Substitutions in a minibinder against a gammaproteobacterial phage-like protein

The surface that the binder covers is made of helices and an adjoining loop stretch, with nonpolar side chains lying among charged ones. It belongs to a phage-like protein from Gammaproteobacteria, and the sequence used may be a single domain of that protein. The binder has 66 residues and three helices.

Target sequence: MSIYKDAGHCISRVMSIEIHDGTSKPAWQNRFKASADDELLTSRIDDGLSPEERTTQDAMTRAMLKRTLADAQWHALAGKYSVNEGEVQEAARYLIPRVVSPAHHLFKTKCVMAWMVPERRRGLPANFYEIHTWDADGTPDRTLRRWRATTMRWLDDQVNAAHIVVESLLEENGLLLQSAA

Starting binder sequence: LSLLFFMGIFVTVAYDVYEEGNEEYAKEMKKDFKQFFKSLGFSEEEIEKQMKKFLKELIEKERKKR

In the starting design, the binder's first helix runs across target residues Q89, A92, R93, I96, T109 and M113 and reaches the loop at V117, G123, L124 and F128. Its second helix meets target H105, L106, K110, P125 and F128, and its third approaches target R93. Each mutant is made from the running best, initially the starting design, and compared with it. All structures and outcomes here are computed, and none has been tested by experiment.

(1) F6N with D16Q gives a far poorer predicted binder. In the starting design, F6 of the first helix packs against target M113, V117, G123 and L124, while binder D16 forms a salt bridge with target R93. The mutant cannot be placed on the target with confidence. A small polar amide probably suits the nonpolar patch badly, and glutamine lacks the charge for a salt bridge, but the two effects cannot be separated. Neither substitution is kept.

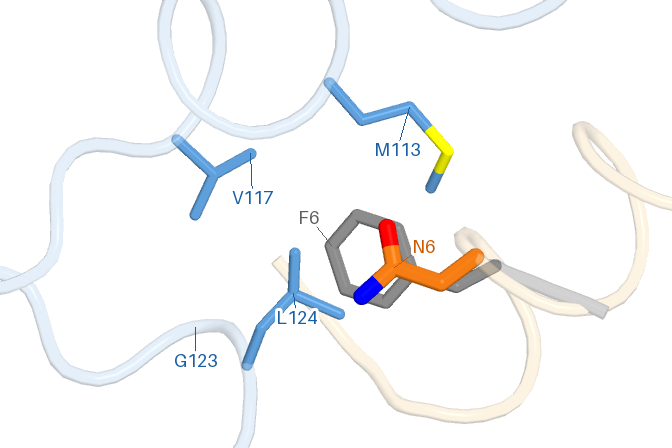
F6N, with the mutant laid onto the earlier design's pose, showing the old side chain in gray, the new one in orange and target M113, V117, G123 and L124 in blue. Here and below, any dashes link polar atoms that lie close in one sampled model; the text goes by what most predictions agree on, which may be fewer bonds.

(2) With F10Y and M29I, predicted binding is improved. Binder Y10, in the first helix, keeps the phenylalanine's packing against target M113 and F128 but loses target T109. In the second helix, M29 only grazes target H105 and T109, and I29 makes no consistent contact. Binder E28 and D32 gain packing against target L106 and K110, respectively. Meanwhile binder Y25 loses hydrogen bonds to target H104 and the L106 backbone, and binder F33 leaves target L106. This mixed exchange singles out neither substitution, and the pair becomes the running best.

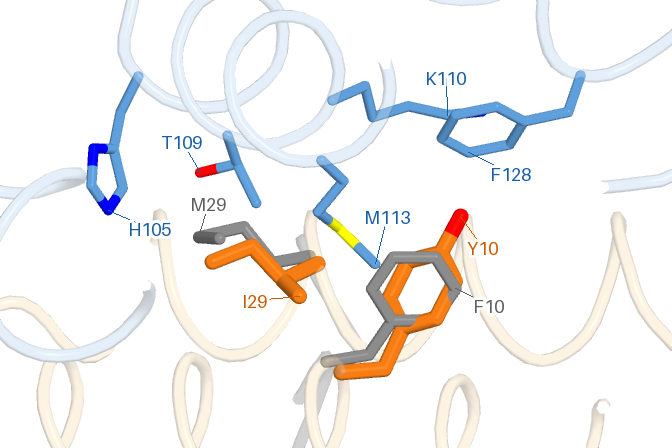
F10Y and M29I beside target H105, T109, K110, M113 and F128.

(3) Predicted affinity is much lower with Y10H and D32E. In the running best, binder Y10 rests on target M113 and F128, and D32 of the second helix lies against target L106 and K110, forming a salt bridge with the lysine. The mutant's position is uncertain. Histidine offers a smaller, more polar ring, and glutamate holds the same charge farther out, so either could spoil the fit. Both are discarded.

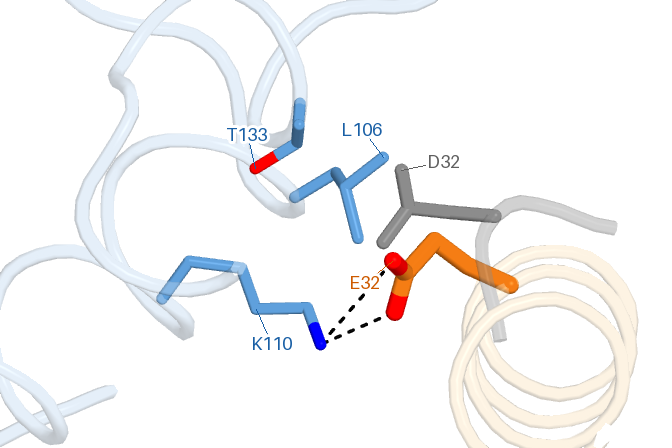
D32E with target L106, K110 and T133.

(4) The mutant carrying F6Q and L40Q is a far poorer predicted binder. Binder F6 packs against target M113 and L124, and L40 of the second helix against target P125. With glutamine at both positions, no reliable binding arrangement emerges. A plausible reading is that this region needs nonpolar cover, though the share of each substitution is unknown. The running best stands.

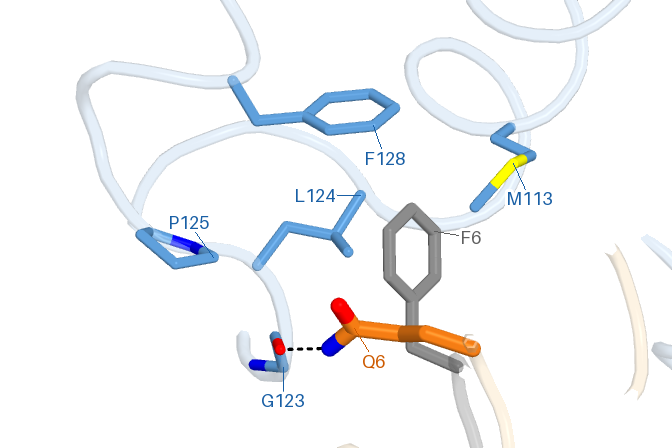
F6Q with target M113, G123, L124, P125 and F128.

(5) L1F leaves predicted binding essentially unchanged. Leucine at the binder's N-terminus touches target E85 and V117, and phenylalanine keeps both while reaching target V88. Binder D16 gains packing against target R93, and binder L3 loses target P125. Extra nonpolar bulk at this end appears to bring no net benefit, and L1 is retained.

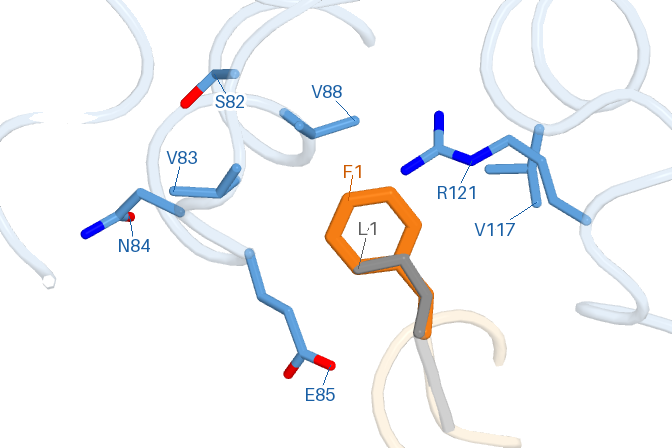
L1F with nearby target residues, including E85, V88, V117 and R121.

(6) F6Y with Y10F greatly reduces predicted binding. The running best sets F6 against target M113 and L124 and Y10 against target M113 and F128, whereas the mutant has no dependable placement. The starting design accommodates F10, so suspicion falls on Y6, whose hydroxyl may fit poorly among nonpolar residues. That is an inference, since the substitutions come together. Neither is carried forward.

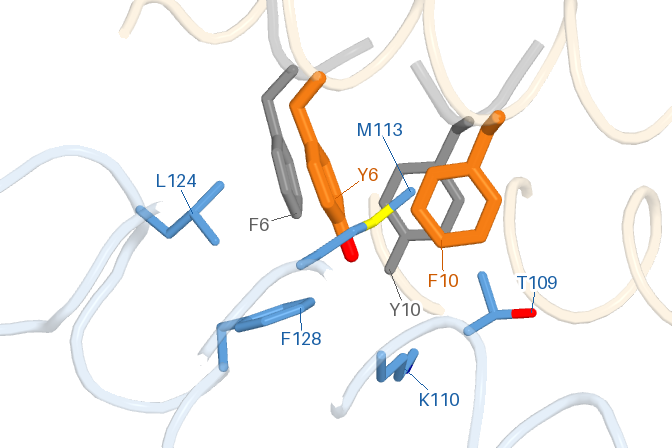
F6Y and Y10F with target T109, K110, M113, L124 and F128.

(7) Predicted affinity is about the same with S2G. Binder S2, in the N-terminal loop, only brushes target E85, and glycine makes no lasting contact. The serine side chain seems to contribute little to the interface. The running best is unchanged.

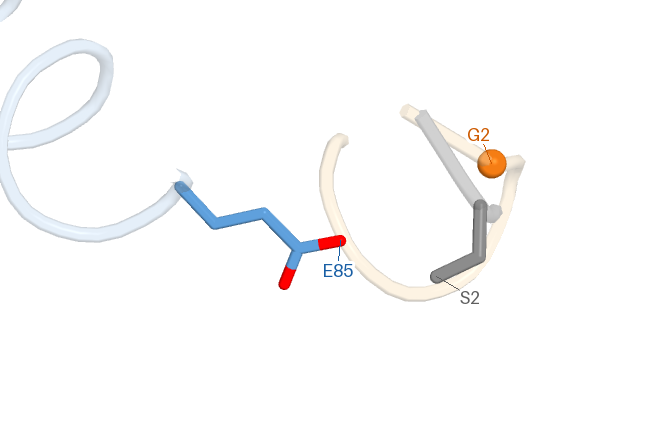
S2G beside target E85.

(8) D16T together with L58I yields a poorer predicted binder. Binder D16 pairs with target R93, which L58 of the third helix scarcely reaches. The mutant's placement is unreliable, so its contacts cannot be read. Loss of the acid is a likely cause, and both new residues are also β-branched, which tends to disfavor helices. Both substitutions are dropped.

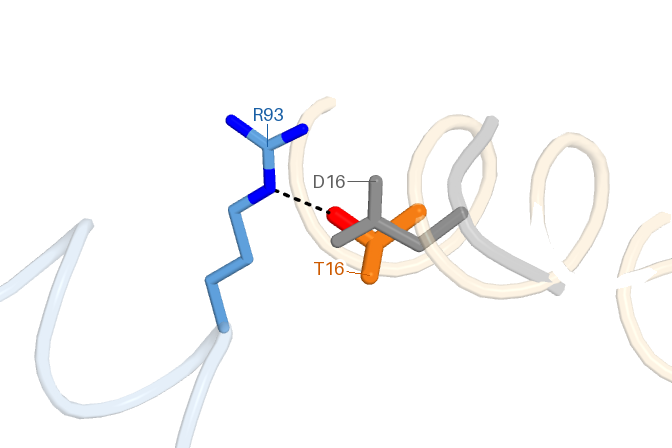
D16T beside target R93.

(9) With E62T, predicted affinity is lower. E62 of the binder's third helix forms a salt bridge with target R93, whereas the shorter, neutral threonine makes only marginal contact. Binder L3 also loses target P125. Binder D16 gains packing against the arginine and binder K65 no longer holds a like charge near it, but these apparently do not compensate. This single substitution suggests that the charge pair matters, and E62 stays.

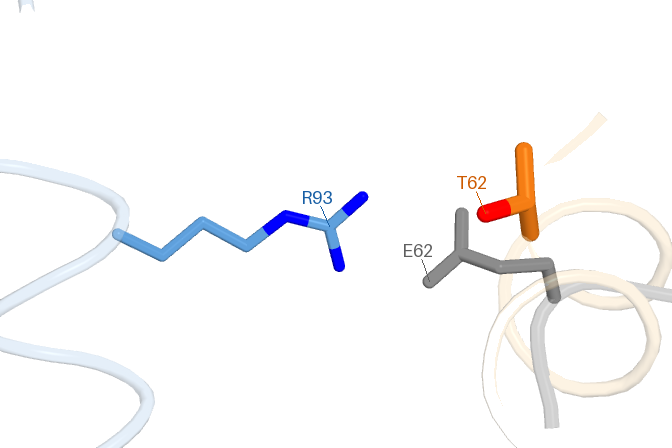
E62T beside target R93.

(10) Predicted binding is reduced by L1K with E62Q. Binder L1 packs against target E85 and V117, but K1 finds no stable partner, despite the nearby acid. Binder Q62 hardly reaches target R93 and the salt bridge is lost, although binder D16 again gains packing there. Glutamine is about the size of glutamate, so the result fits a need for charge at position 62, though K1 may share the cost. Neither is kept.

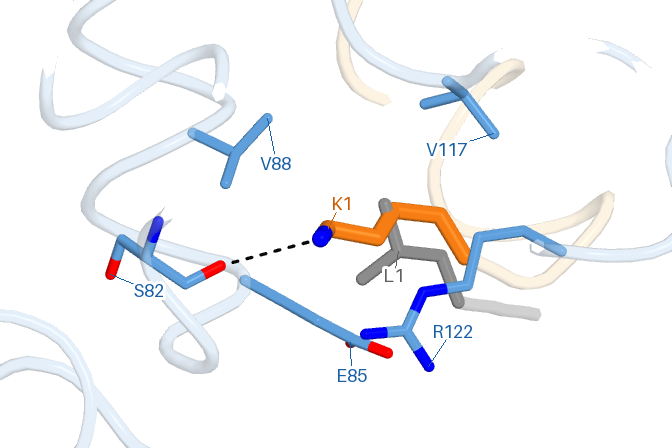
L1K with nearby target residues, including E85, V88, V117 and R122.

(11) D32N makes a poorer predicted binder. Asparagine stays against target L106, but a hydrogen bond replaces the aspartate's salt bridge and packing with target K110. It also hydrogen-bonds to the backbone of target T133, and binder Y10 gains packing against target T109 and K110. Because the two side chains are similar in shape, the likely lesson is that charge opposite the lysine is worth more than these added contacts. D32 is retained.

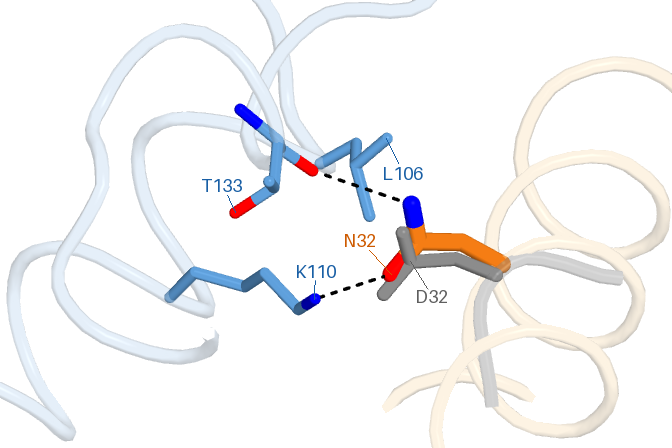
D32N with target L106, K110 and T133.

(12) With F37A, predicted affinity is higher. Position 37, in the binder's second helix, has no persistent target contact with either side chain. Elsewhere, binder F36 gains target L124, the backbone of binder F5 hydrogen-bonds to target Q89, and binder L1 moves from target E85 to G123. Binder L3 loses target P125, and binder T12 loses its hydrogen bond to target Q89. Removing the ring may let the helices settle differently, but the contacts give no clear explanation. This mutant becomes the running best.

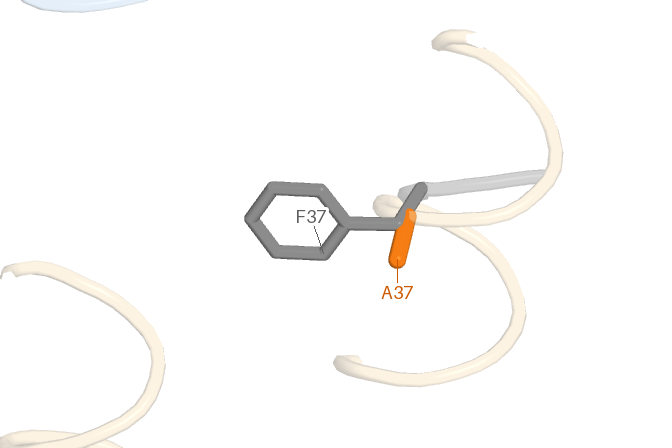
F37A, with no target residue close enough to be drawn.

(13) F6L with Y10F reduces predicted binding. Binder L6 keeps the phenylalanine's contacts with target M113 and L124 and adds target F128. Binder F10 meets target K110 and F128 in place of the tyrosine's contact with M113, and binder F36 loses target L124. A nonpolar leucine thus appears compatible with a defined complex, but the cost could come from the missing ring at position 6, the missing hydroxyl at position 10, or both. The pair is discarded.

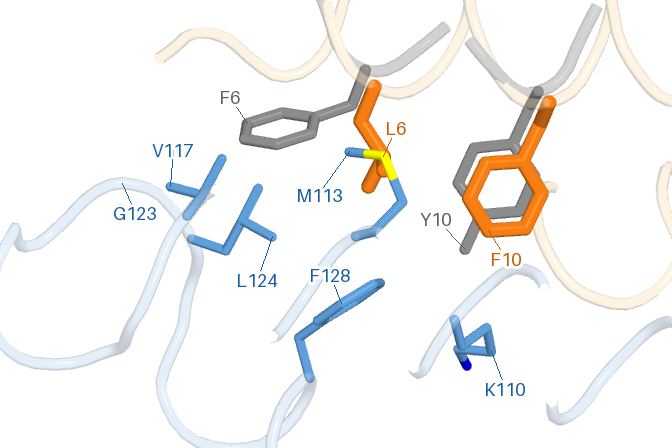
F6L and Y10F with target K110, M113, V117, G123, L124 and F128.

(14) V13I gives a better predicted binder. Both valine and isoleucine at this position in the first helix pack against target I96, and binder L1 loses its contact with target G123. No new partner accounts for the gain, although the extra carbon may fill the space beside the target isoleucine more snugly. I13 joins the running best.

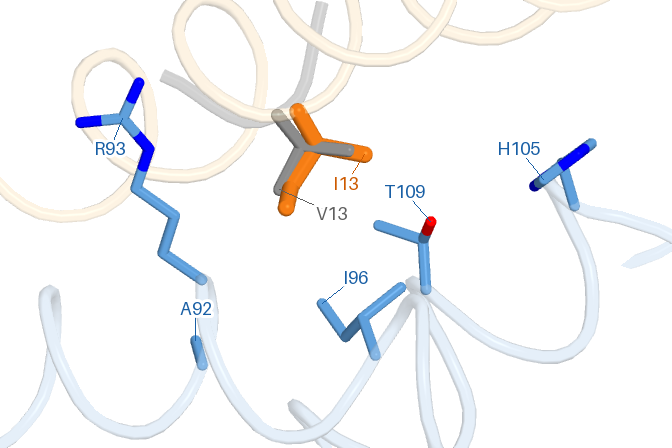
V13I with target A92, R93, I96, H105 and T109.

(15) Predicted affinity is far lower with I29R and E62L. In the running best, I29 lightly touches target H105, L106 and T109, and E62 pairs with target R93. The mutant cannot be positioned confidently. Leucine removes the acid at position 62, as the earlier substitutions there do, and arginine brings a long, charged side chain to a partly nonpolar spot near target K110. Either may contribute, and neither is kept.

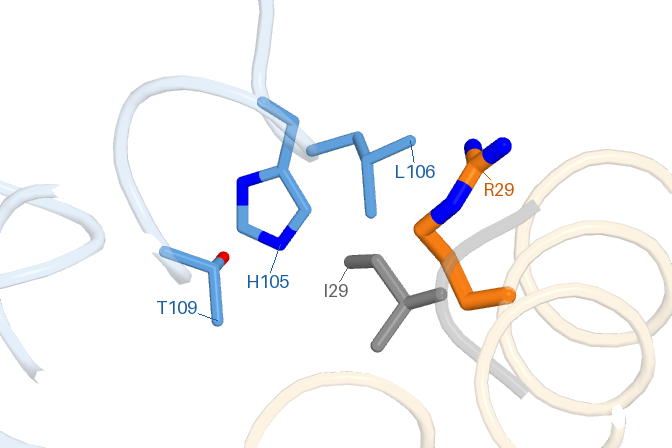
I29R with target H105, L106 and T109.

(16) V17L with S39D improves predicted binding. In the first helix, V17 packs against target H105, whereas L17 only skims it. In the second, S39 has no regular contact, whereas D39 packs against target P125. Binder L40 gains target L124, binder I29 settles against target T109, and binder L1 reaches target R121. Closer seating of the second helix may explain the result, but neither substitution can be credited alone. Both are carried forward.

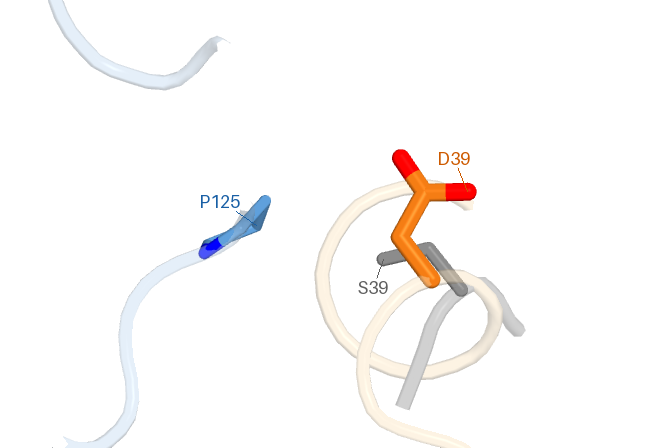
S39D beside target P125.

Mutant 16 is the best design overall and a far better predicted binder than the starting design, with a confidently modelled interface. It carries F10Y, V13I, V17L, M29I, F37A and S39D.

Final binder sequence: LSLLFFMGIYVTIAYDLYEEGNEEYAKEIKKDFKQFAKDLGFSEEEIEKQMKKFLKELIEKERKKR

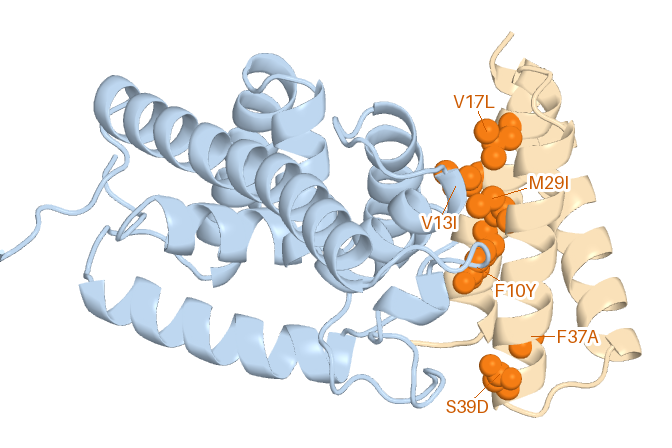
The whole final complex, with the target in pale blue, the binder in pale orange and side chains that differ from the start as orange spheres.

Against this target, the predictions favor a nonpolar center flanked by acids. In the final model, binder F6, F36 and L40 cover the target loop around L124, while binder F5 and I9 lie along target E85 to A92. Position 6 fares best as phenylalanine, though every alternative is tested alongside another substitution. Isoleucine is preferred to valine at position 13, opposite target I96. Tyrosine suits position 10, where it packs against target M113 and finally hydrogen-bonds to target K110, although its contribution is never isolated.

The predictions also favor acids facing the target's basic residues: D32 opposite K110, and E62 and D16 opposite R93. Single substitutions support the first two, while the evidence for D16 comes only from pairs. Away from the target, alanine is preferred to phenylalanine at position 37, and the changes made alone at positions 1 and 2 matter little. The changes to avoid are neutralizing those acids and, less certainly, putting polar groups at positions 6 and 40, histidine at 10 or arginine at 29.